Side-chain swaps in an antibody against a BrnT family toxin

The target is a bacterial toxin of the BrnT family. Its site combines a charged helix, a hydrophobic patch on neighbouring strands, and arginine-rich loops.

Target sequence: MAIGFEWDERKRASNERKHGVDLLRAARIFEGEVLEAPDRRRDYGEPRFIAIGLVGDDCFVLVWTPRNGRRRLISAWKGGRDERQIHQDRVSGRNPRDG

Starting antibody Fv: VH: QVQLQQSDAELVKPGASVKISCKASGYDFTKRILHWAKQKPEQGLEWIGYIYSKYDITKYNEKFKGKATLTADKSSSTAYMQLNSLTSEDSAVYFCKREGGNHWGQGTTLTVSS VL: DIQMTQSPASLSVSVGETVTITCRASENINKRLAWYQQKQGKSPQLLVYAASNLADGVPSRFSGSGSGTQYSLKINSLQSEDFGSYYCQHNYKLPLTFGGGTRLEIK

Co-folded model of the target and the binder:
Amino acid sequence: MAIGFEWDERKRASNERKHGVDLLRAARIFEGEVLEAPDRRRDYGEPRFIAIGLVGDDCFVLVWTPRNGRRRLISAWKGGRDERQIHQDRVSGRNPRDG
Amino acid sequence: QVQLQQSDAELVKPGASVKISCKASGYDFTKRILHWAKQKPEQGLEWIGYIYSKYDITKYNEKFKGKATLTADKSSSTAYMQLNSLTSEDSAVYFCKREGGNHWGQGTTLTVSS
Amino acid sequence: DIQMTQSPASLSVSVGETVTITCRASENINKRLAWYQQKQGKSPQLLVYAASNLADGVPSRFSGSGSGTQYSLKINSLQSEDFGSYYCQHNYKLPLTFGGGTRLEIK
Repeated sequence: MAIGFEWDERKRASNERKHGVDLLRAARIFEGEVLEAPDRRRDYGEPRFIAIGLVGDDCFVLVWTPRNGRRRLISAWKGGRDERQIHQDRVSGRNPRDG
Repeated sequence: QVQLQQSDAELVKPGASVKISCKASGYDFTKRILHWAKQKPEQGLEWIGYIYSKYDITKYNEKFKGKATLTADKSSSTAYMQLNSLTSEDSAVYFCKREGGNHWGQGTTLTVSS
Repeated sequence: DIQMTQSPASLSVSVGETVTITCRASENINKRLAWYQQKQGKSPQLLVYAASNLADGVPSRFSGSGSGTQYSLKINSLQSEDFGSYYCQHNYKLPLTFGGGTRLEIK
């Protein structure tokens, strides 16, 4: 049973303006392997999750919350070198260590 | 000027626990992976694990699971390594090291002695 | 785990000599190898990254080479400040592992 997505179009537009990332493009990380962890950066009044994964050559960090059996997309941005590294370490353990 | 300042040397008894700190300055502590390593005088260097404090993600060398616990305090830009159930085999110098570049802490000597 | 076999374990040499330290990985690490120098009582310091790139401020008498499973650090015309310990480390996959070290001593 596939889990679908939902989003707010105004939030999608705001995220692209703020971070240069389309939420729906970032959501494609779920087509591959993702590193997922609870988002404990603050108390949101709802469970939130951080997912890190790849779409083509891009690494994305995506914040979502469970809603009505779907993933509600909240925000996304491009991951840097260290996000790529921790994602790779989840799957293969490879470490592109150049700083 | 990136700096990693570690806590002072510790002398502890077997069976105790110790918490070694690594305070970062000169960069955004939350945006770089921080590694920990162990060095015994005659046995060289071992990688313990790392923490990425932005998302509170840790990875451990299997050899150190259950021995070491890595945490961080983002508000003080300080990483911690707790070592449990200490034995003489834990006597070593412990280093923190930032991912990328040449940024090491000065080392913390731990002596476990009866 | 990738094992790093470093040789020799120690050398006793004079200033002005040229030395080569080798590091063999138990599997292909695709040039993801660093060399560190460590003075007694100090933290390790990066000399070479990605097998062959000198770190900033490292004298040109140091050079790294190799690919696959075989890697070398060469030190031409040793200076008095070059005595100490040397370690290779791979960063190809977790766990990261170091060679056993090479202690370079004055003769």

Residues are numbered sequentially along each chain, not by an antibody convention. Every structure and binding outcome here is a computational prediction, not a measurement.

At the start, heavy-chain CDR-H1 and CDR-H2 meet the target helix at D82, E83, Q85, I86 and D89, and CDR-H2 also reaches target strand residues L35, I50, I52 and V61. Light-chain CDR-L3 meets target D89 and the loop carrying R94, N95 and R97. Each mutant is built from the best design so far, called the baseline, and compared with it.

1. Light-chain R32→K and L94→I replace an arginine that grazes target N95, P96 and R97 and a leucine resting on target D89. Checked in silico, the pair looks like a wash, and the baseline stays. K32 has no lasting contact, I94 still rests on D89, and heavy-chain I57 picks up target A37. Both swaps conserve side-chain character, which may be why little changes.

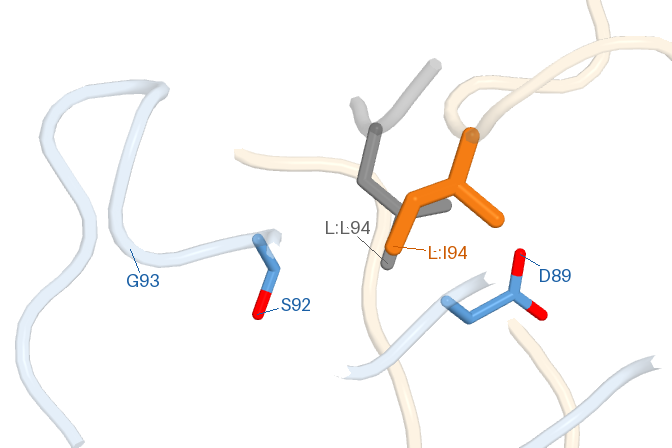
Light-chain L94→I, with the old side chain in gray, the new one in orange, and target D89, S92 and G93 in blue. Each close-up shows one of several predicted models, with close polar atoms joined by dashes; a bond that most other predictions lack is treated as absent in the text.

2. Heavy-chain D56→F and E99→N remove two acids: D56 has no stable contact, and E99, in CDR-H3, brushes target D82 and R97. Engineered into the baseline, the swaps are predicted to tighten binding, and both carry forward. F56 lies against target R40, and N99 hydrogen-bonds to D82, while light-chain N91 loses its packing on R97. An aromatic ring suits arginine's flat face, and an amide avoids repelling aspartate, so either swap could be responsible.

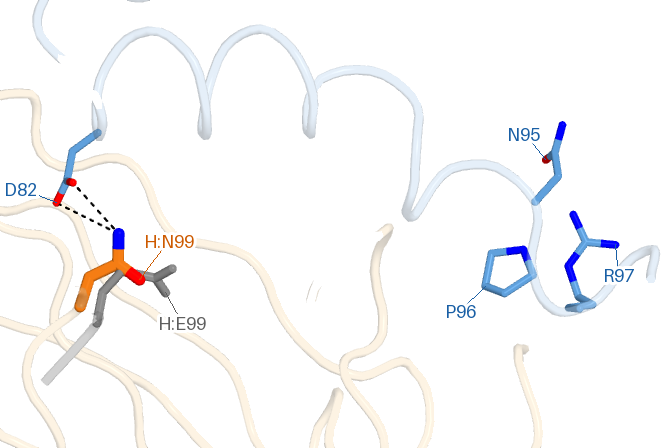
Heavy-chain E99→N beside target D82, N95, P96 and R97.

3. Heavy-chain I33→N changes a CDR-H1 residue that packs against target D82, Q85 and I86 and makes a backbone hydrogen bond to D82. Honestly, the modelled mutant looks like a large step backward, and it is dropped. The antibody sits differently, with N33 only grazing I86. The isoleucine's nonpolar bulk probably helps seat the helix.

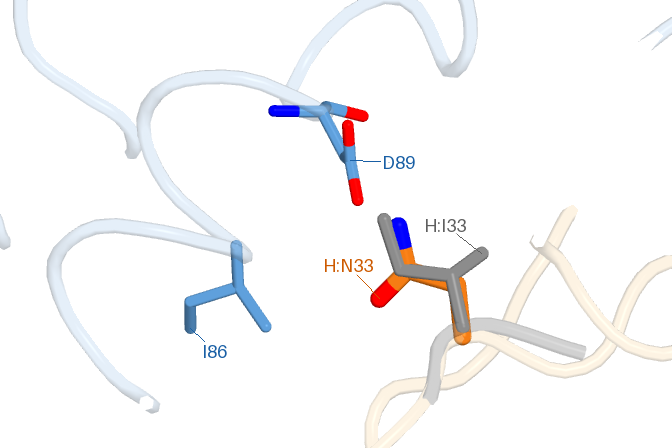
Heavy-chain I33→N near target I86 and D89, with the old binder laid onto the new pose.

4. Heavy-chain Y50→W and light-chain L94→Y enlarge two residues touching target D89; Y50 also hydrogen-bonds to it and leans on target I86. Per the model, binding moves sharply downward, so the baseline stands. No reliable pose emerges, leaving no contacts to interpret. Crowding near D89 is plausible, but neither swap can be singled out.

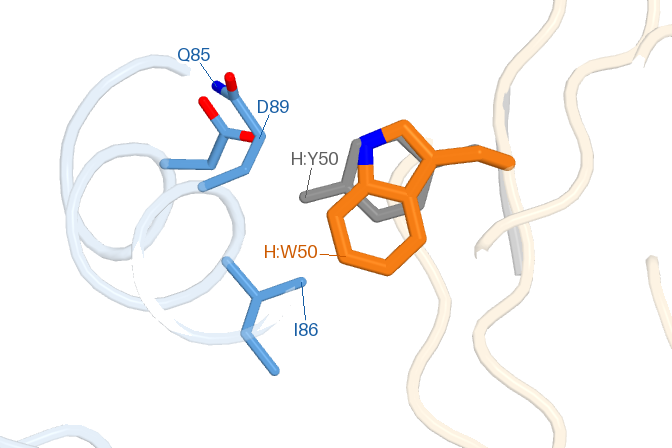
Heavy-chain Y50→W laid onto the earlier design's pose, near target Q85, I86 and D89.

5. Heavy-chain Y50→K and Y55→W replace two CDR-H2 tyrosines. Y50 contacts target I86 and D89, while Y55 nestles among target I50, I52, V61, E83 and I86 and hydrogen-bonds to E83. In silico, this looks like a downgrade and is not kept. K50 forms a salt bridge with D89 but leaves I86. W55 keeps I50 and V61 and reaches target R41 and W77, giving up I52, E83 and I86. The new contacts apparently do not repay the lost ones.

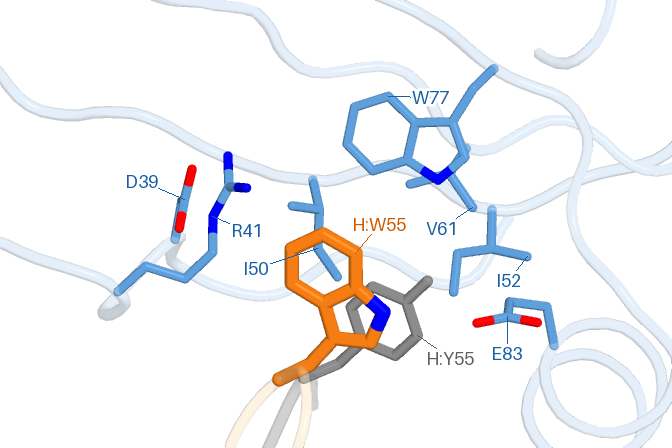
Heavy-chain Y55→W among target R41, I50, I52, V61, W77 and E83.

6. Heavy-chain Y55→N puts a small amide in place of the ring spanning the target's hydrophobic patch and E83. Built into the baseline, it greatly loosens predicted binding and is discarded. N55 retains only target I50. Heavy-chain K54 and K74 gain contacts with target W77 and R41, respectively, but the short side chain seems unable to cover the patch or reach E83.

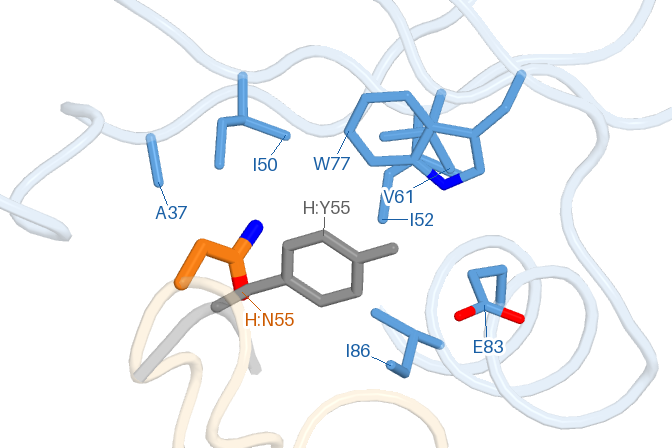
Heavy-chain Y55→N among target I50, I52, V61, W77, E83 and I86.

7. Heavy-chain Y55→M and N99→D alter that same tyrosine and the amide bonded to target D82. In the prediction, this mutant looks like a long step backward, leaving the baseline unchanged. M55 touches only target I50 and I52. D99 forms salt bridges with target R81 and R97 but brings its negative charge close to D82. Reduced packing, the missing E83 bond and repulsion could all contribute.

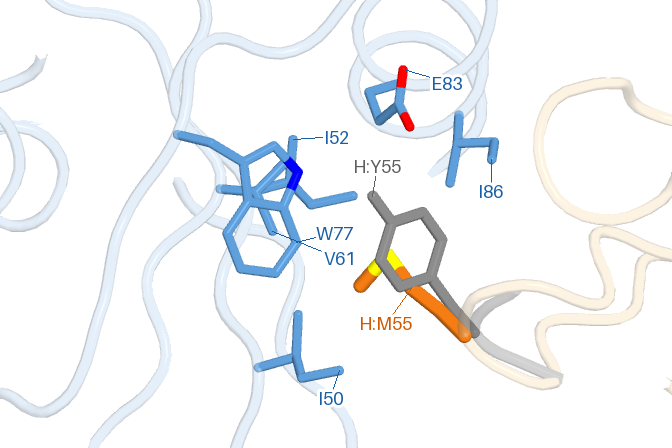
Heavy-chain Y55→M with target I50, I52, V61, W77, E83 and I86.

8. Heavy-chain K59→G removes a side chain lying against target D89. Computed binding moves neither up nor down, and K59 stays. G59 just skims target R90, and the pose shifts: heavy-chain Y50 and I33 let go of target D89 and Q85, while heavy-chain Y55 and I57 gain target W77 and A37. These changes may roughly cancel.

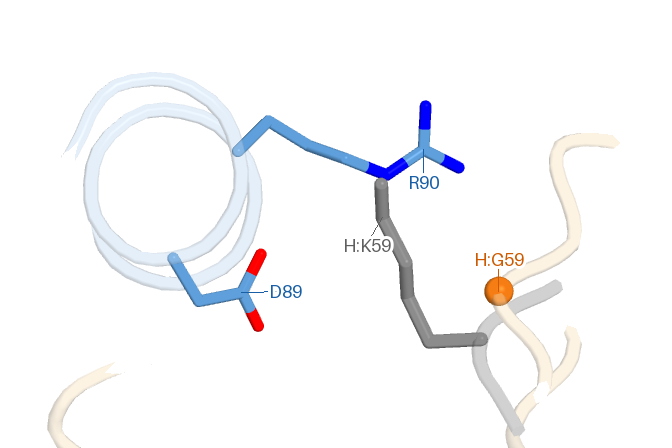
Heavy-chain K59→G beside target D89 and R90.

9. Heavy-chain I33→N and I57→Y replace isoleucines resting on the target helix and target L35, respectively. Checked in silico, the pair looks like a downgrade and is set aside. N33 keeps the backbone bond to target D82 and adds another hydrogen bond there, but leaves target Q85 and I86. Y57 touches L35 and I86, while heavy-chain F56 loses target R40. As in mutant 3, asparagine seems a poor substitute for nonpolar packing on the helix.

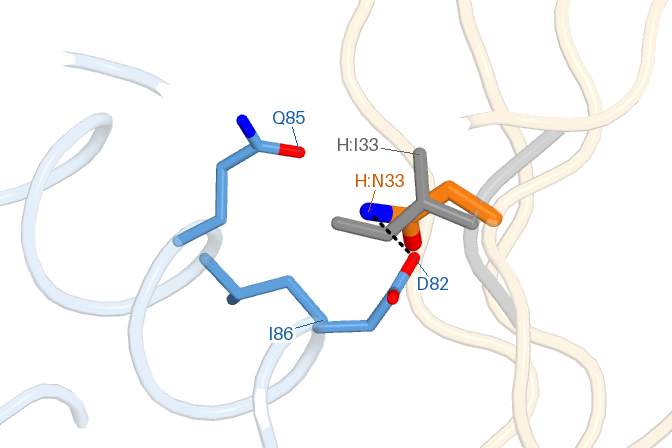
Heavy-chain I33→N beside target D82, Q85 and I86.

10. Light-chain L94→K places a positive charge where leucine rests on target D89. Engineered into the baseline, the swap is predicted to tighten binding and carries forward. K94 keeps that packing and adds a salt bridge to D89, although heavy-chain K54 loses its bridge to target E83. Lysine's long, flexible chain and its charge may both suit this spot; this swap cannot separate them.

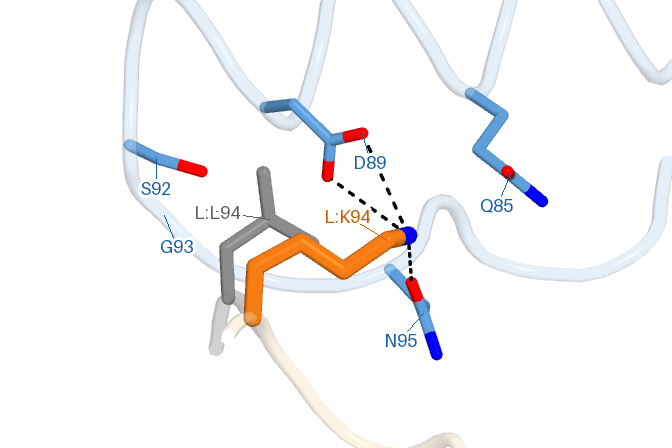
Light-chain L94→K with target Q85, D89, S92, G93 and N95.

11. Heavy-chain Y52→F comes with light-chain Y92→L. Y52 packs against target D82, E83 and I86 and hydrogen-bonds to E83, while Y92 now only brushes target N95. Honestly, the modelled mutant looks like an improvement, and it becomes the baseline. F52 keeps the packing without the hydrogen bond, L92 bonds backbone to backbone with N95, and heavy-chain R32 adds packing on D82. The Y52 hydroxyl appears dispensable, and leucine may let CDR-L3 settle closer, but neither swap is tested alone.

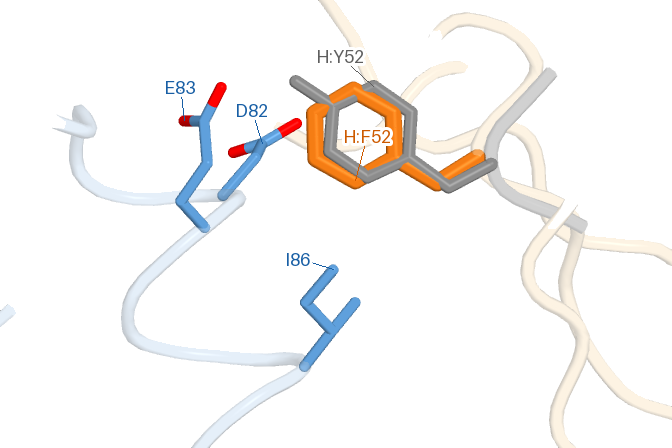
Heavy-chain Y52→F against target D82, E83 and I86.

12. Heavy-chain G101→P stiffens a CDR-H3 position with no persistent target contact. Per the model, binding stays about level, so the glycine remains. Proline makes no lasting contact either, suggesting that the loop tolerates the restriction without profiting from it.

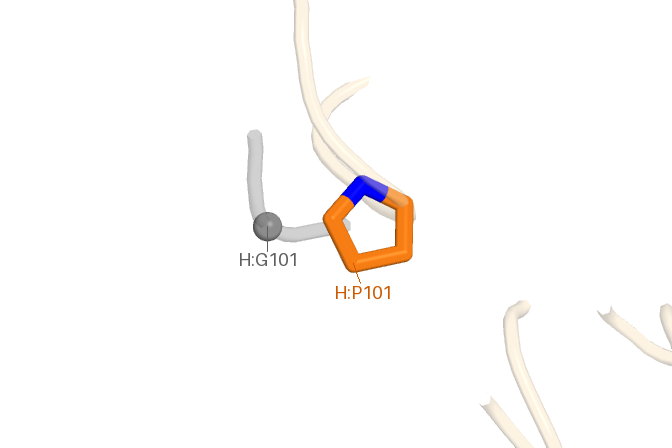
Heavy-chain G101→P, with the old binder laid onto the new pose and no target residue close enough to draw.

13. Heavy-chain Y55→V shortens the residue covering target I50, I52 and V61 and bonded to target E83. In silico, it looks like a severe downgrade and is rejected. V55 reaches only I50, and heavy-chain K74 and light-chain R32 end up near like charges, target R41 and R97. Hydrophobicity alone seems insufficient here without tyrosine's reach and shape.

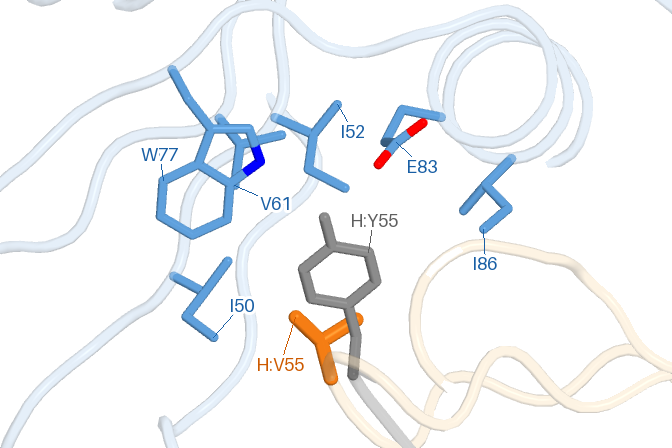
Heavy-chain Y55→V among target I50, I52, V61, W77, E83 and I86.

14. Heavy-chain I33→Y and T58→W introduce large rings where I33 fits against target D82, Q85 and I86 and T58 grazes target R90. Together they loosen predicted binding drastically, and the baseline holds. The model finds no dependable arrangement of the complex, so contacts cannot explain the result. Excess bulk at either position is one possibility.

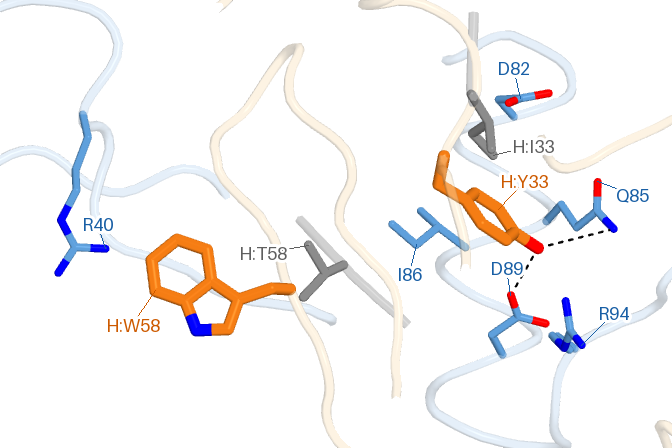
Heavy-chain I33→Y and T58→W with target R40, D82, Q85, I86, D89 and R94.

15. Heavy-chain G101→P is paired with light-chain K94→M. G101 has no stable contact, while in this baseline K94 forms a salt bridge with target D89 and hydrogen-bonds to target Q85 and N95. The modelled mutant looks like a wash and is not adopted. P101 stays clear, and M94 packs against D89 with a backbone hydrogen bond. Heavy-chain Y50 loses D89, but heavy-chain K59 now bridges to it and heavy-chain N99 bonds to Q85. Neighbours may thus cover for the lysine's lost polar contacts.

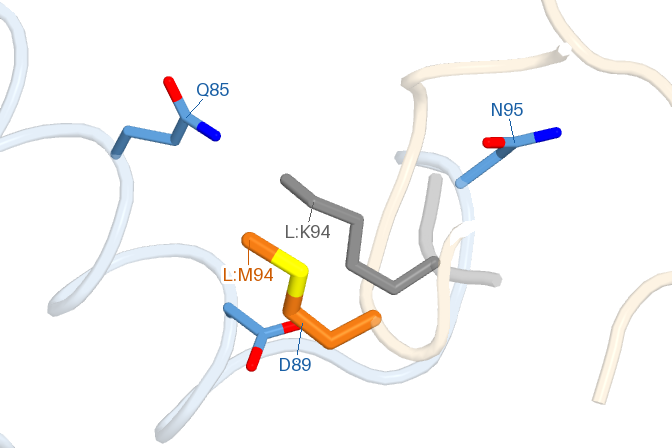
Light-chain K94→M beside target Q85, D89 and N95.

The best design overall is mutant 11, which is predicted to bind far better than the start. It carries heavy-chain Y52→F, D56→F and E99→N, with light-chain Y92→L and L94→K.

Final sequence: VH: QVQLQQSDAELVKPGASVKISCKASGYDFTKRILHWAKQKPEQGLEWIGYIFSKYFITKYNEKFKGKATLTADKSSSTAYMQLNSLTSEDSAVYFCKRNGGNHWGQGTTLTVSS VL: DIQMTQSPASLSVSVGETVTITCRASENINKRLAWYQQKQGKSPQLLVYAASNLADGVPSRFSGSGSGTQYSLKINSLQSEDFGSYYCQHNLKKPLTFGGGTRLEIK

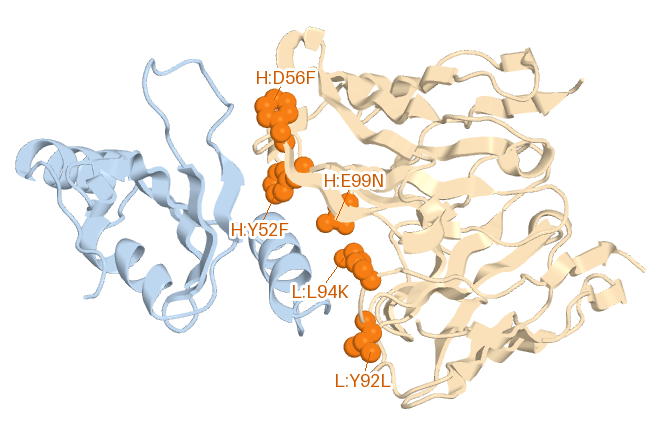
The whole final complex, with the target in pale blue, the binder in pale orange, and side chains that differ from the start as orange spheres.

For this target, the predictions favor close packing on the helix and the adjoining hydrophobic patch. The clearest preference is for tyrosine at heavy-chain 55, covering target I50, I52 and V61 while bonding to E83. Every mutant replacing it fares worse, and asparagine and valine do so on their own. Around target I86, the favored set is heavy-chain I33, Y50, F52 and I57: branched aliphatic and aromatic side chains, with no hydroxyl needed at 52.

Near the charged residues, the predictions favor a neutral amide at heavy-chain 99 facing target D82, together with phenylalanine at heavy-chain 56 against target R40. Light-chain 94 suits a long, flexible side chain beside target D89: lysine improves on leucine, though a methionine mutant does about as well as lysine. Light-chain L92, adopted alongside heavy-chain F52, holds target N95 through its backbone. Heavy-chain 59 and 101 tolerate the swaps tried.

The predictions argue against shrinking heavy-chain Y55 or putting a small polar residue at heavy-chain 33. Less firmly, since the evidence comes from paired swaps, they also argue against an acid beside target D82 and bulkier rings along the helix.